Shaping a nanobody against a SnoaL-like polyketide cyclase

The surface this nanobody covers, on a SnoaL-like polyketide cyclase from Chitinophaga, is a helix flanked by two loops. The helix mixes charged and nonpolar side chains, and each loop carries a proline beside a phenylalanine.

The target sequence is: MTTQEKNKIIVRKFNEEFLMNGDLEVFETVVDKDFINYNFPASEDTRTITRDFIYTLHKAITNRKLTIIDMLTEGDKVVTFKTIEGTLSAPFMNATVIGSKITLKIIDIVQLRDEKYIGHWSVREVII

The starting nanobody is: EVQLVESGGGLVQAGGSLRLSCVASGINSEEFIMAWYRQPPGNERDWVATIGIFKDKSADSVKGRFTVSRDNAKNTLYLQMNSLEPEDTATYYCWDLMLGIWGQGTLVTVSS

Folding the sequences together gives this model.
């Protein structure tokens, strides 16, 4: 199994088990201590902010359904095109109408080293 | 419309204290991750402190002097700044994680 094939498996597991279900053991195992989330303003601990962001996402969007549309690899990076659909239960980004259906269209890039996340970038479109 | 509005900045002598406020208007969420950043004159924004879901964290340069807190009933984030030094002179900004937005900033000037 190639490194790129292994990396896609890891990214799929992370999306299904941590992003969707909040499995903290998966977070602690997969996300390197030196991990940087470049979506957030620079700080000394975007790893912790990433964990806490997912907690608040789960509170903000309920009845969630993940669809992974495509996954691509180049070098040490995995690109994922996905949607998360659900019900808005608290404000999230520019979406503030509680009770509405919400779709997040997401393209993200994860950089891996030794089967662990070391970097993350994403763009998101919020659709109501 | 959702906005973050900082206040409480001003001129203070070294060794003094200020309390900054950041009011989140247009929302009533009681669970938010917010942070303070500061931009010294002529420099980039630097992280100061984050109020998280489980733990608060602060930059080493302000640890023990600055304390972040929240009042959920008022949708307000606070930064208590003690033992201020001239190096703390900056425009202070709040940032909200879930909304991905910044406030307009409040200027703190610490004179020697």
């Amino acid at each position: 199994m190639t490194t790129q094939e292994k990396n896609k498996i890891i990214v799929r597991k992370f999306n299904e088990e941590f992003l969707m279900n909040g499995d903290l053991e998966v977070f602690e195992t997969v996300v390197d201590k030196d991990f940087i989330n470049y979506n957030f303003p620079a700080s000394e601990d975007t790893r912790t902010i990433t964990r806490d962001f997912i907690y608040t996402l789960h509170k903000a969007i309920t009845n969630r359904k993940l669809t992974i549309i495509d996954m691509l690899t180049e070098g040490d990076k995995v690109v994922t095109f996905k949607t998360i659909e659900g019900t808005l239960s608290a404000p999230f980004m520019n979406a503030t109408v509680i009770g509405s259906k919400i779709t997040l269209k997401i393209i993200d890039i994860v950089q891996l080293r030794d089967e662990k996340y070391i970097g993350h970038w994403s763009v998101r479109e919020v659709i109501i | 419309e959702v906005q973050l509005v900082e206040s409480g900045g001003g001129l203070v002598q070294a060794g003094g204290s200020l309390r900054l406020s950041c009011v989140a208007s247009g929302i009533n969420s009681e669970e938010f991750i917010m942070a303070w950043y500061r931009q010294p004159p002529g420099n980039e924004r630097d992280w100061v402190a984050t109020i998280g879901i489980f733990k608060d964290k602060s930059a080493d340069s302000v640890k023990g002097r600055f304390t972040v807190s929240r009042d959920n009933a008022k949708n307000t984030l606070y930064l208590q700044m003690n033992s201020l030094e001239p190096e703390d002179t900056a425009t202070y900004y709040c940032w909200d994680l879930m909304l991905g937005i910044w406030g307009q900033g409040t200027l703190v000037t610490v004179s020697s």

Numbering runs sequentially along each chain, not by an antibody scheme. Nothing here is measured; every structure and outcome is a prediction. In each round, a script makes swaps in the incumbent, the best binder so far.

Problem. The binder's Phe54, in CDR2, rests against target Tyr55, and its Trp95, in CDR3, covers target Phe40 and Pro41. Is the F54Y/W95F variant predicted to bind more strongly?

Solution. No, it appears comparable, so the starting design stays. Tyr54 shifts to target Arg51 and Asp52, while Phe95 keeps Pro41 but loses Phe40. A smaller aromatic ring seems tolerable at 95.

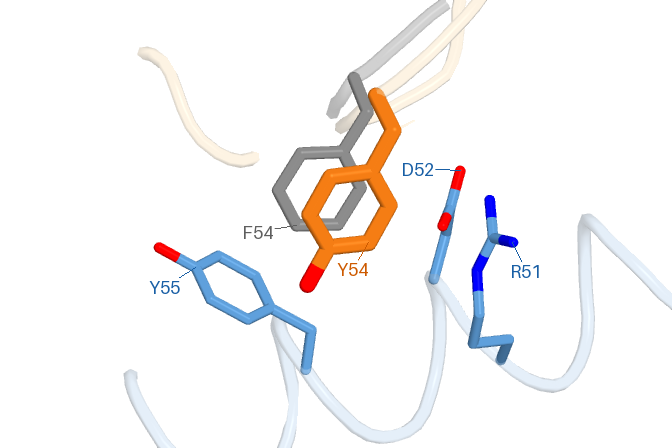
F54Y near target Arg51, Asp52 and Tyr55, with the old side chain gray, the new one orange and target residues blue. Each close-up shows one of several predicted models, with close polar atoms joined by dashes; the text goes by what most predictions agree on, which may be fewer bonds.

Problem. Binder Glu31, in CDR1, grazes target Tyr55 and Lys59, while CDR3's Leu99 lies against target Met93. Would E31D/L99T be a stronger or weaker candidate for binding?

Solution. Neither; it is predicted to be equivalent, and the incumbent stays. Asp31 forms a salt bridge with Lys59, but Thr99 hardly reaches Met93. Gain and loss may cancel.

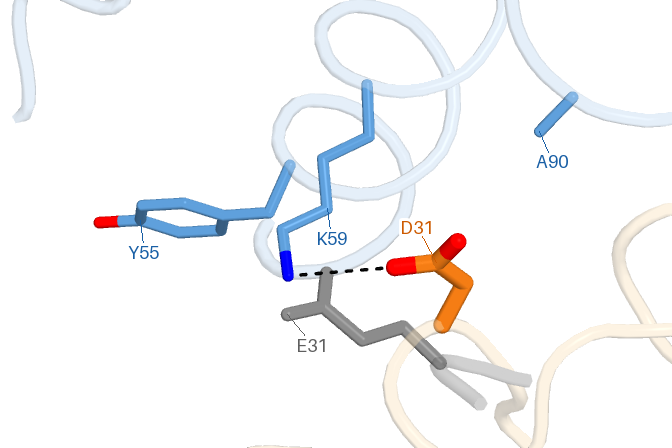
E31D beside target Tyr55 and Lys59.

Problem. In CDR1, Ile27 contacts target Pro91, and Ile33 contacts target Asp52. What would you expect I27W/I33Y to do to binding strength?

Solution. Probably nothing, by prediction, and neither swap is kept. Both rings retain the old partners and Tyr33 adds target Ile49, but binder Met98 leaves target Phe53. The added bulk brings no evident net benefit.

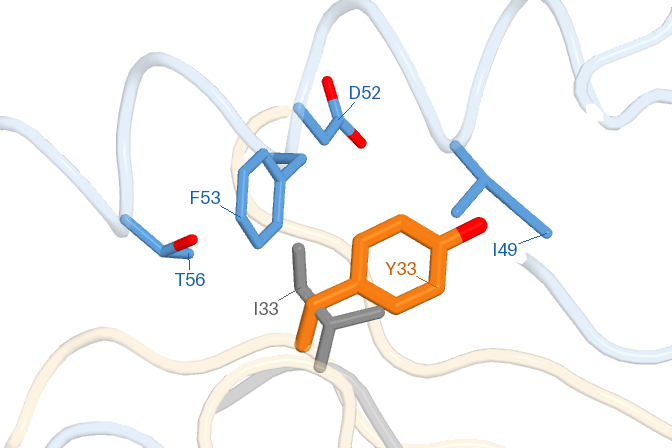
I33Y near target Ile49, Asp52 and Phe53.

Problem. CDR2's Thr50 brushes target Ile49, and binder Trp95 sits on target Phe40 and Pro41. Is T50I/W95D predicted to bind more strongly?

Solution. No, it appears far weaker and is dropped. No reliable bound arrangement emerges. Burying aspartate's charge against a nonpolar patch is plausibly costly, though T50I may contribute.

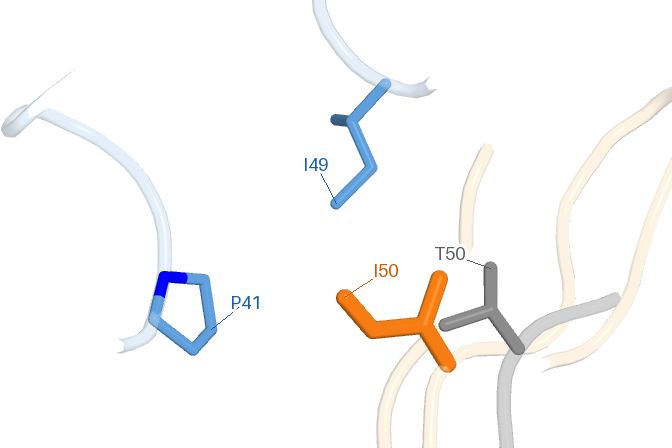
T50I with target Pro41 and Ile49.

Problem. Binder Glu31 skims target Tyr55 and Lys59, and CDR2's Ala59 just reaches target Glu44. Would E31Y/A59R be a stronger or weaker candidate?

Solution. Neither; modelled binding is similar, and the incumbent remains. Tyr31 settles against Tyr55 and Lys59, but binder Ile27 loses target Pro91. Arg59 stays marginal to Glu44, so their opposite charges probably add little.

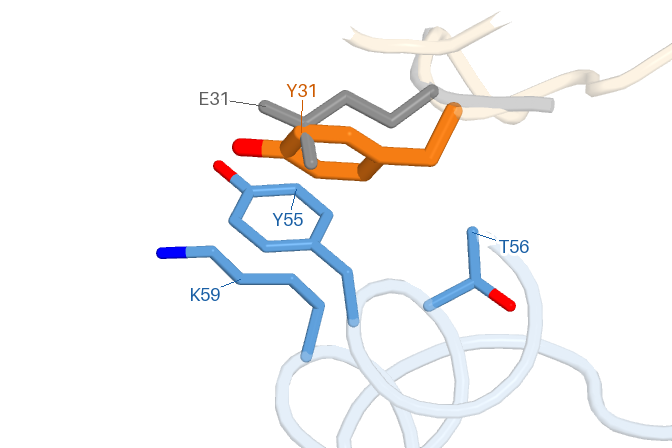
E31Y beside target Tyr55, Thr56 and Lys59.

Problem. CDR2's Ile53 lies across target Asp52, Tyr55 and Thr56, and binder Leu99 meets target Met93. What should I53E/L99T do to binding, if anything?

Solution. Probably nothing, the prediction says, so the incumbent holds. Glu53 loses Thr56 but makes a backbone hydrogen bond to Asp52, and Thr99 moves to target Pro91. Neither position seems to require a hydrophobic side chain.

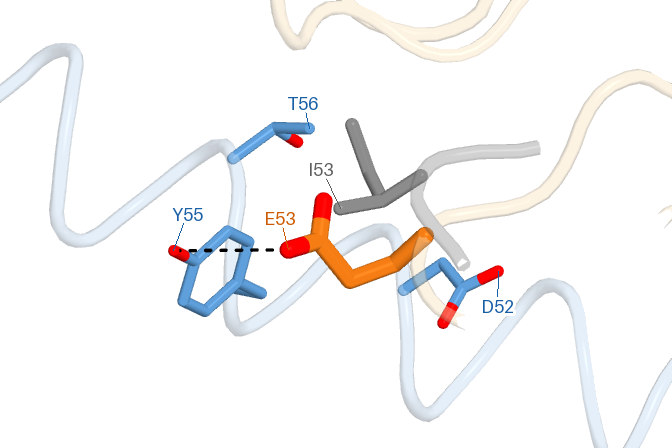
I53E against target Asp52, Tyr55 and Thr56.

Problem. CDR2's Gly52 lightly touches target Asp52, while binder Trp95 covers target Phe40 and Pro41. Is G52R/W95L predicted to bind more strongly?

Solution. No, it appears much weaker and is discarded. It has no dependable pose to inspect. Arginine may crowd the helix, leucine may poorly replace a flat ring, or both.

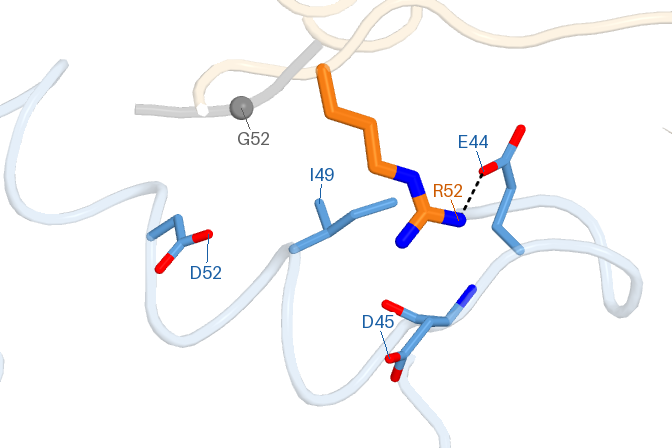
G52R near target Glu44, Asp45, Ile49 and Asp52.

Problem. CDR3 reaches both target loops, with Trp95 on target Phe40 and Pro41 and Leu99 on target Met93. Would W95K/L99F be a stronger or weaker candidate?

Solution. Far weaker, by prediction, so the incumbent stays. The variant cannot be placed with confidence. A flexible, charged lysine probably suits the Phe40 and Pro41 patch poorly, although its effect is not isolated.

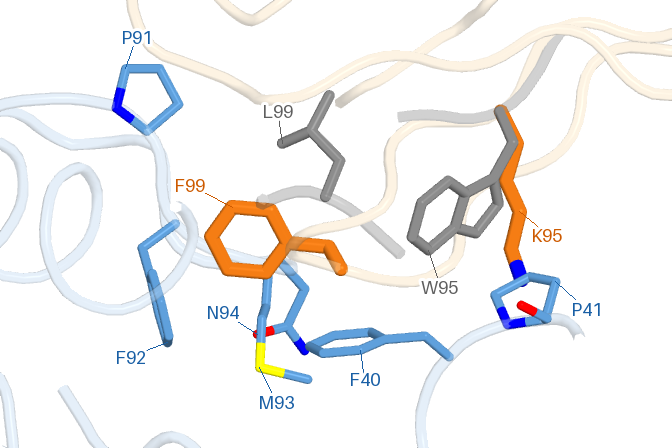
W95K/L99F laid onto the incumbent's pose, near target Phe40, Pro41 and Met93.

Problem. Binder Ile33 touches target Asp52, and CDR2's Lys57 forms a salt bridge with target Asp45. What would you expect from I33V/K57R?

Solution. Predicted binding strengthens greatly, and this variant becomes the incumbent. Val33 and Arg57 keep the same partners, while binder Glu31, Phe54 and Met98 gain packing against target Tyr55, Arg51 and Leu57, respectively. The smaller valine may let the helix settle closer, and arginine's broad charged group may suit Asp45, but neither swap can claim the credit alone.

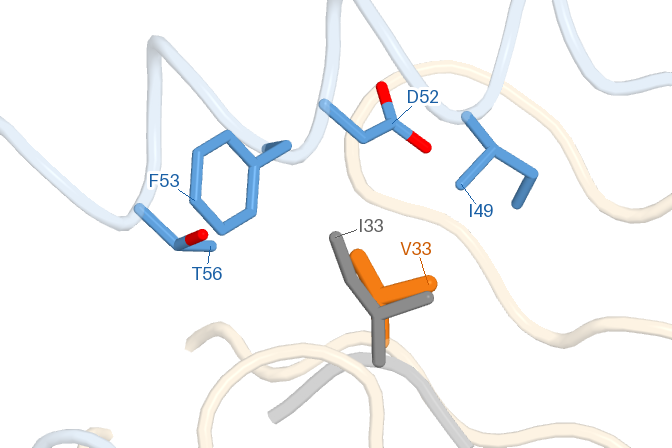
I33V near target Ile49, Asp52 and Phe53.

Problem. Binder Val33 now rests on target Asp52, and CDR2's Ser58 grazes target Glu44. Is V33A/S58N predicted to bind more strongly?

Solution. No, it appears weaker and is not kept. Ala33 scarcely reaches Asp52, Asn58 has no lasting partner, and the packing just gained by binder Glu31 and Met98 disappears. Alanine may be too small to support the fit.

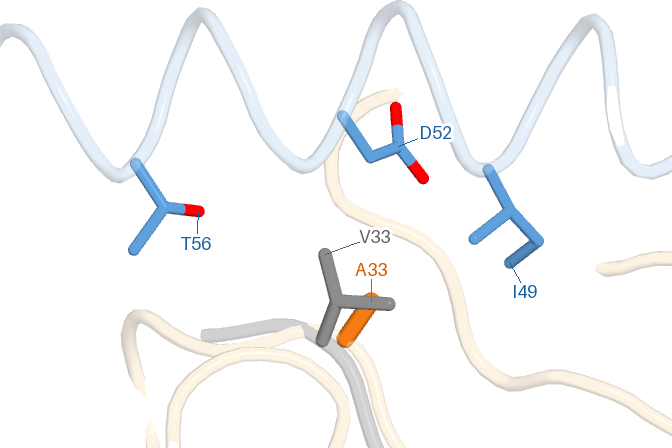
V33A with target Ile49, Asp52 and Thr56.

Problem. In this incumbent, Ile27 and Leu99 both lean on target Pro91. Would I27D/L99Y be a stronger or weaker candidate?

Solution. Neither; computed binding is about equal, and the incumbent stands. Asp27 loses steady contact and Tyr99 only brushes target Met93, while binder Thr50 gains a hydrogen bond to target Asp45. Contact with Pro91 seems dispensable or readily offset.

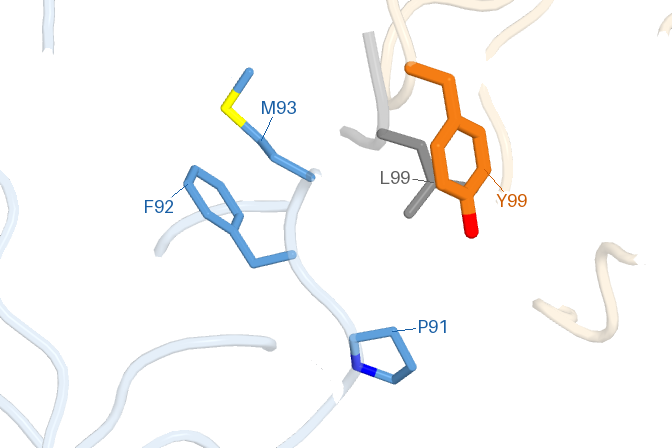
L99Y beside target Pro91, Phe92 and Met93.

Problem. Binder Gly52 just reaches target Asp52, and CDR3's Gly100 has no consistent partner. What should G52Y/G100R do to binding?

Solution. It is predicted to weaken it, so both glycines stay. Tyr52 hydrogen-bonds to target Glu44 and the Asp45 backbone, but the pose shifts, and framework Tyr37 loses its hold on target Pro41 and Ala42. Binder Arg100 also approaches target Arg124. Displacement and charge repulsion may outweigh the new bonds.

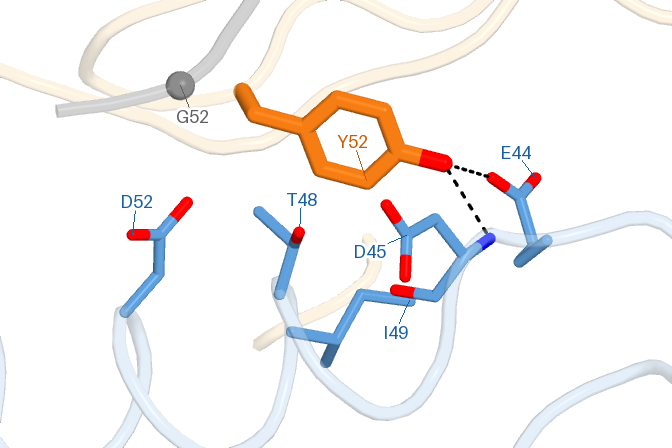
G52Y among target Glu44, Asp45, Thr48 and Ile49.

Problem. Binder Glu31 now packs against and hydrogen-bonds to target Tyr55, while binder Gly52 skims target Asp52. Is E31F/G52N predicted to bind more strongly?

Solution. No, it appears far weaker and is rejected. Phe31 loses Tyr55. Asn52 hydrogen-bonds to target Asp52, but that aspartate loses its packing with binder Val33 and its backbone hydrogen bond from binder Ile53. A side chain at 52 may disturb its neighbors, though E31F could share the blame.

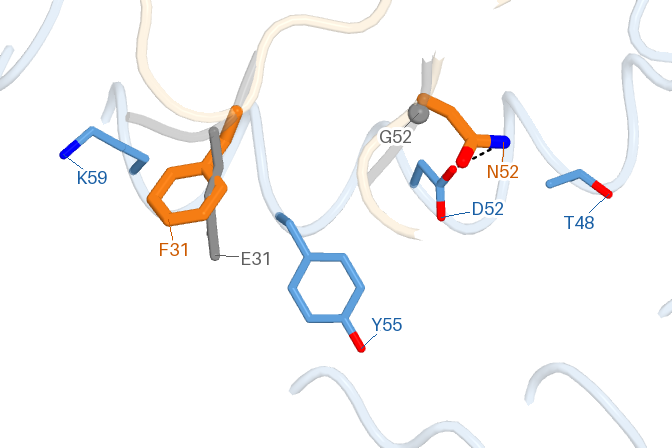
E31F/G52N near target Asp52, Tyr55 and Lys59.

Problem. Binder Trp95 still covers target Phe40 and Pro41, and binder Leu99 touches target Pro91. Would W95M/L99W be a stronger or weaker candidate?

Solution. Much weaker in the prediction, so the incumbent remains. No trustworthy pose results. Methionine is nonpolar but ringless, suggesting that greasiness alone is insufficient at 95, though the bulky Trp99 may also interfere.

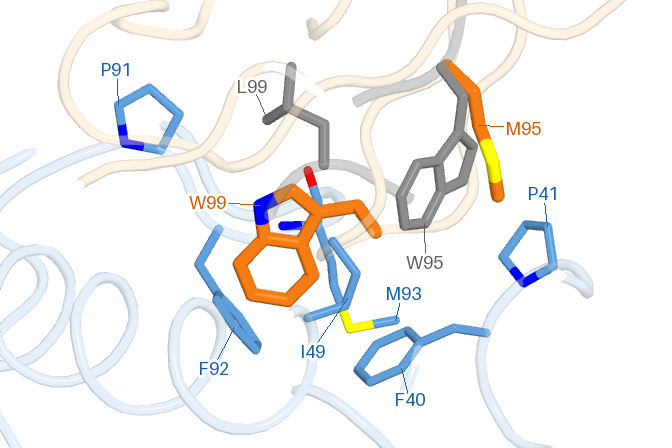
W95M/L99W laid onto the incumbent's pose, near target Phe40, Pro41 and Pro91.

Problem. CDR3's Met98 nestles among target Phe53, Thr56, Leu57 and Phe92, and its backbone hydrogen-bonds to that of target Met93. Binder Gly100 makes no steady contact. What would you expect from M98A/G100Q?

Solution. Predicted binding strengthens, making this the new incumbent. Ala98 gives up the side-chain packing but keeps the backbone bond. Gln100 lies against Met93 and hydrogen-bonds to target Arg124. A neutral amide can engage arginine without repulsion, which may repay the lost packing, but the swaps are not tested separately.

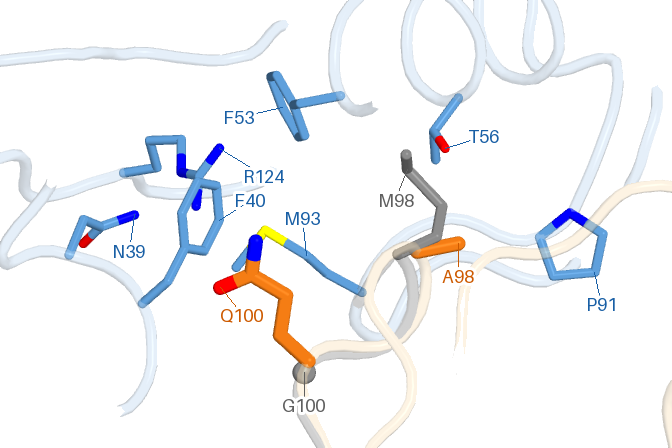
M98A/G100Q near target Phe53, Met93 and Arg124.

Problem. Binder Phe54 contacts target Arg51 and Tyr55, while binder Arg57 touches target Thr48 and forms a salt bridge with Asp45. Is F54W/R57P predicted to bind more strongly?

Solution. No, it appears comparable, and the incumbent stays. Trp54 adds target Asp52, while Pro57 loses the salt bridge and hardly meets Asp45. The larger ring may compensate, or the bridge may matter less than it seems.

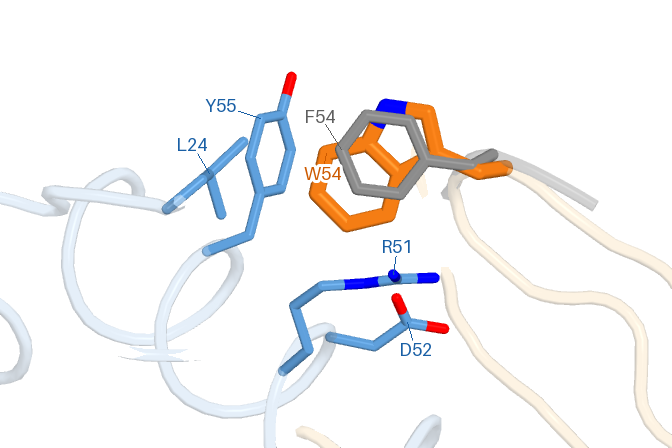
F54W beside target Arg51, Asp52 and Tyr55.

The best design overall carries I33V/K57R/M98A/G100Q. It is predicted to bind far better than the start, with a confidently modelled interface.

Its sequence is: EVQLVESGGGLVQAGGSLRLSCVASGINSEEFVMAWYRQPPGNERDWVATIGIFKDRSADSVKGRFTVSRDNAKNTLYLQMNSLEPEDTATYYCWDLALQIWGQGTLVTVSS

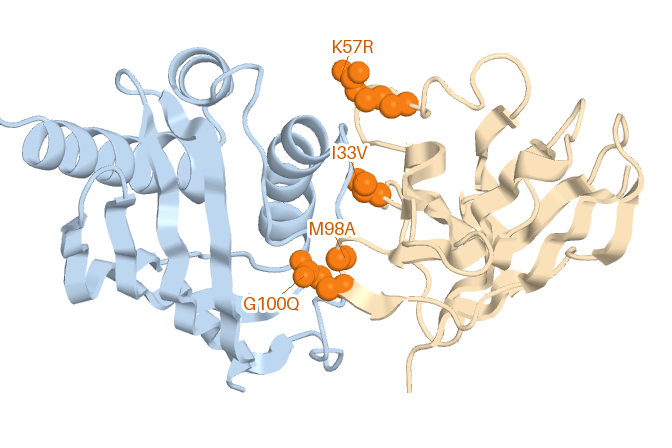
The final complex, with the target pale blue, the binder pale orange and side chains that differ from the start as orange spheres.

The predictions favor an aromatic ring at binder position 95 over target Pro41, which framework Tyr37 and Trp102 also contact, with binder Leu97 providing nonpolar packing nearby. Along the helix, they favor valine at 33 together with arginine at 57, though the salt bridge appears replaceable, and glycine at 52. At the other loop, they favor alanine at 98 paired with glutamine at 100, preserving the backbone bond to target Met93 and offering target Arg124 a neutral partner. Binder positions 27, 53, 54 and 99 appear more forgiving.

Because every swap comes with another, the warnings are inferences. The predictions discourage nonaromatic residues at binder position 95, added bulk at 52, trimming 33 to alanine, and a positive charge at 100 facing target Arg124.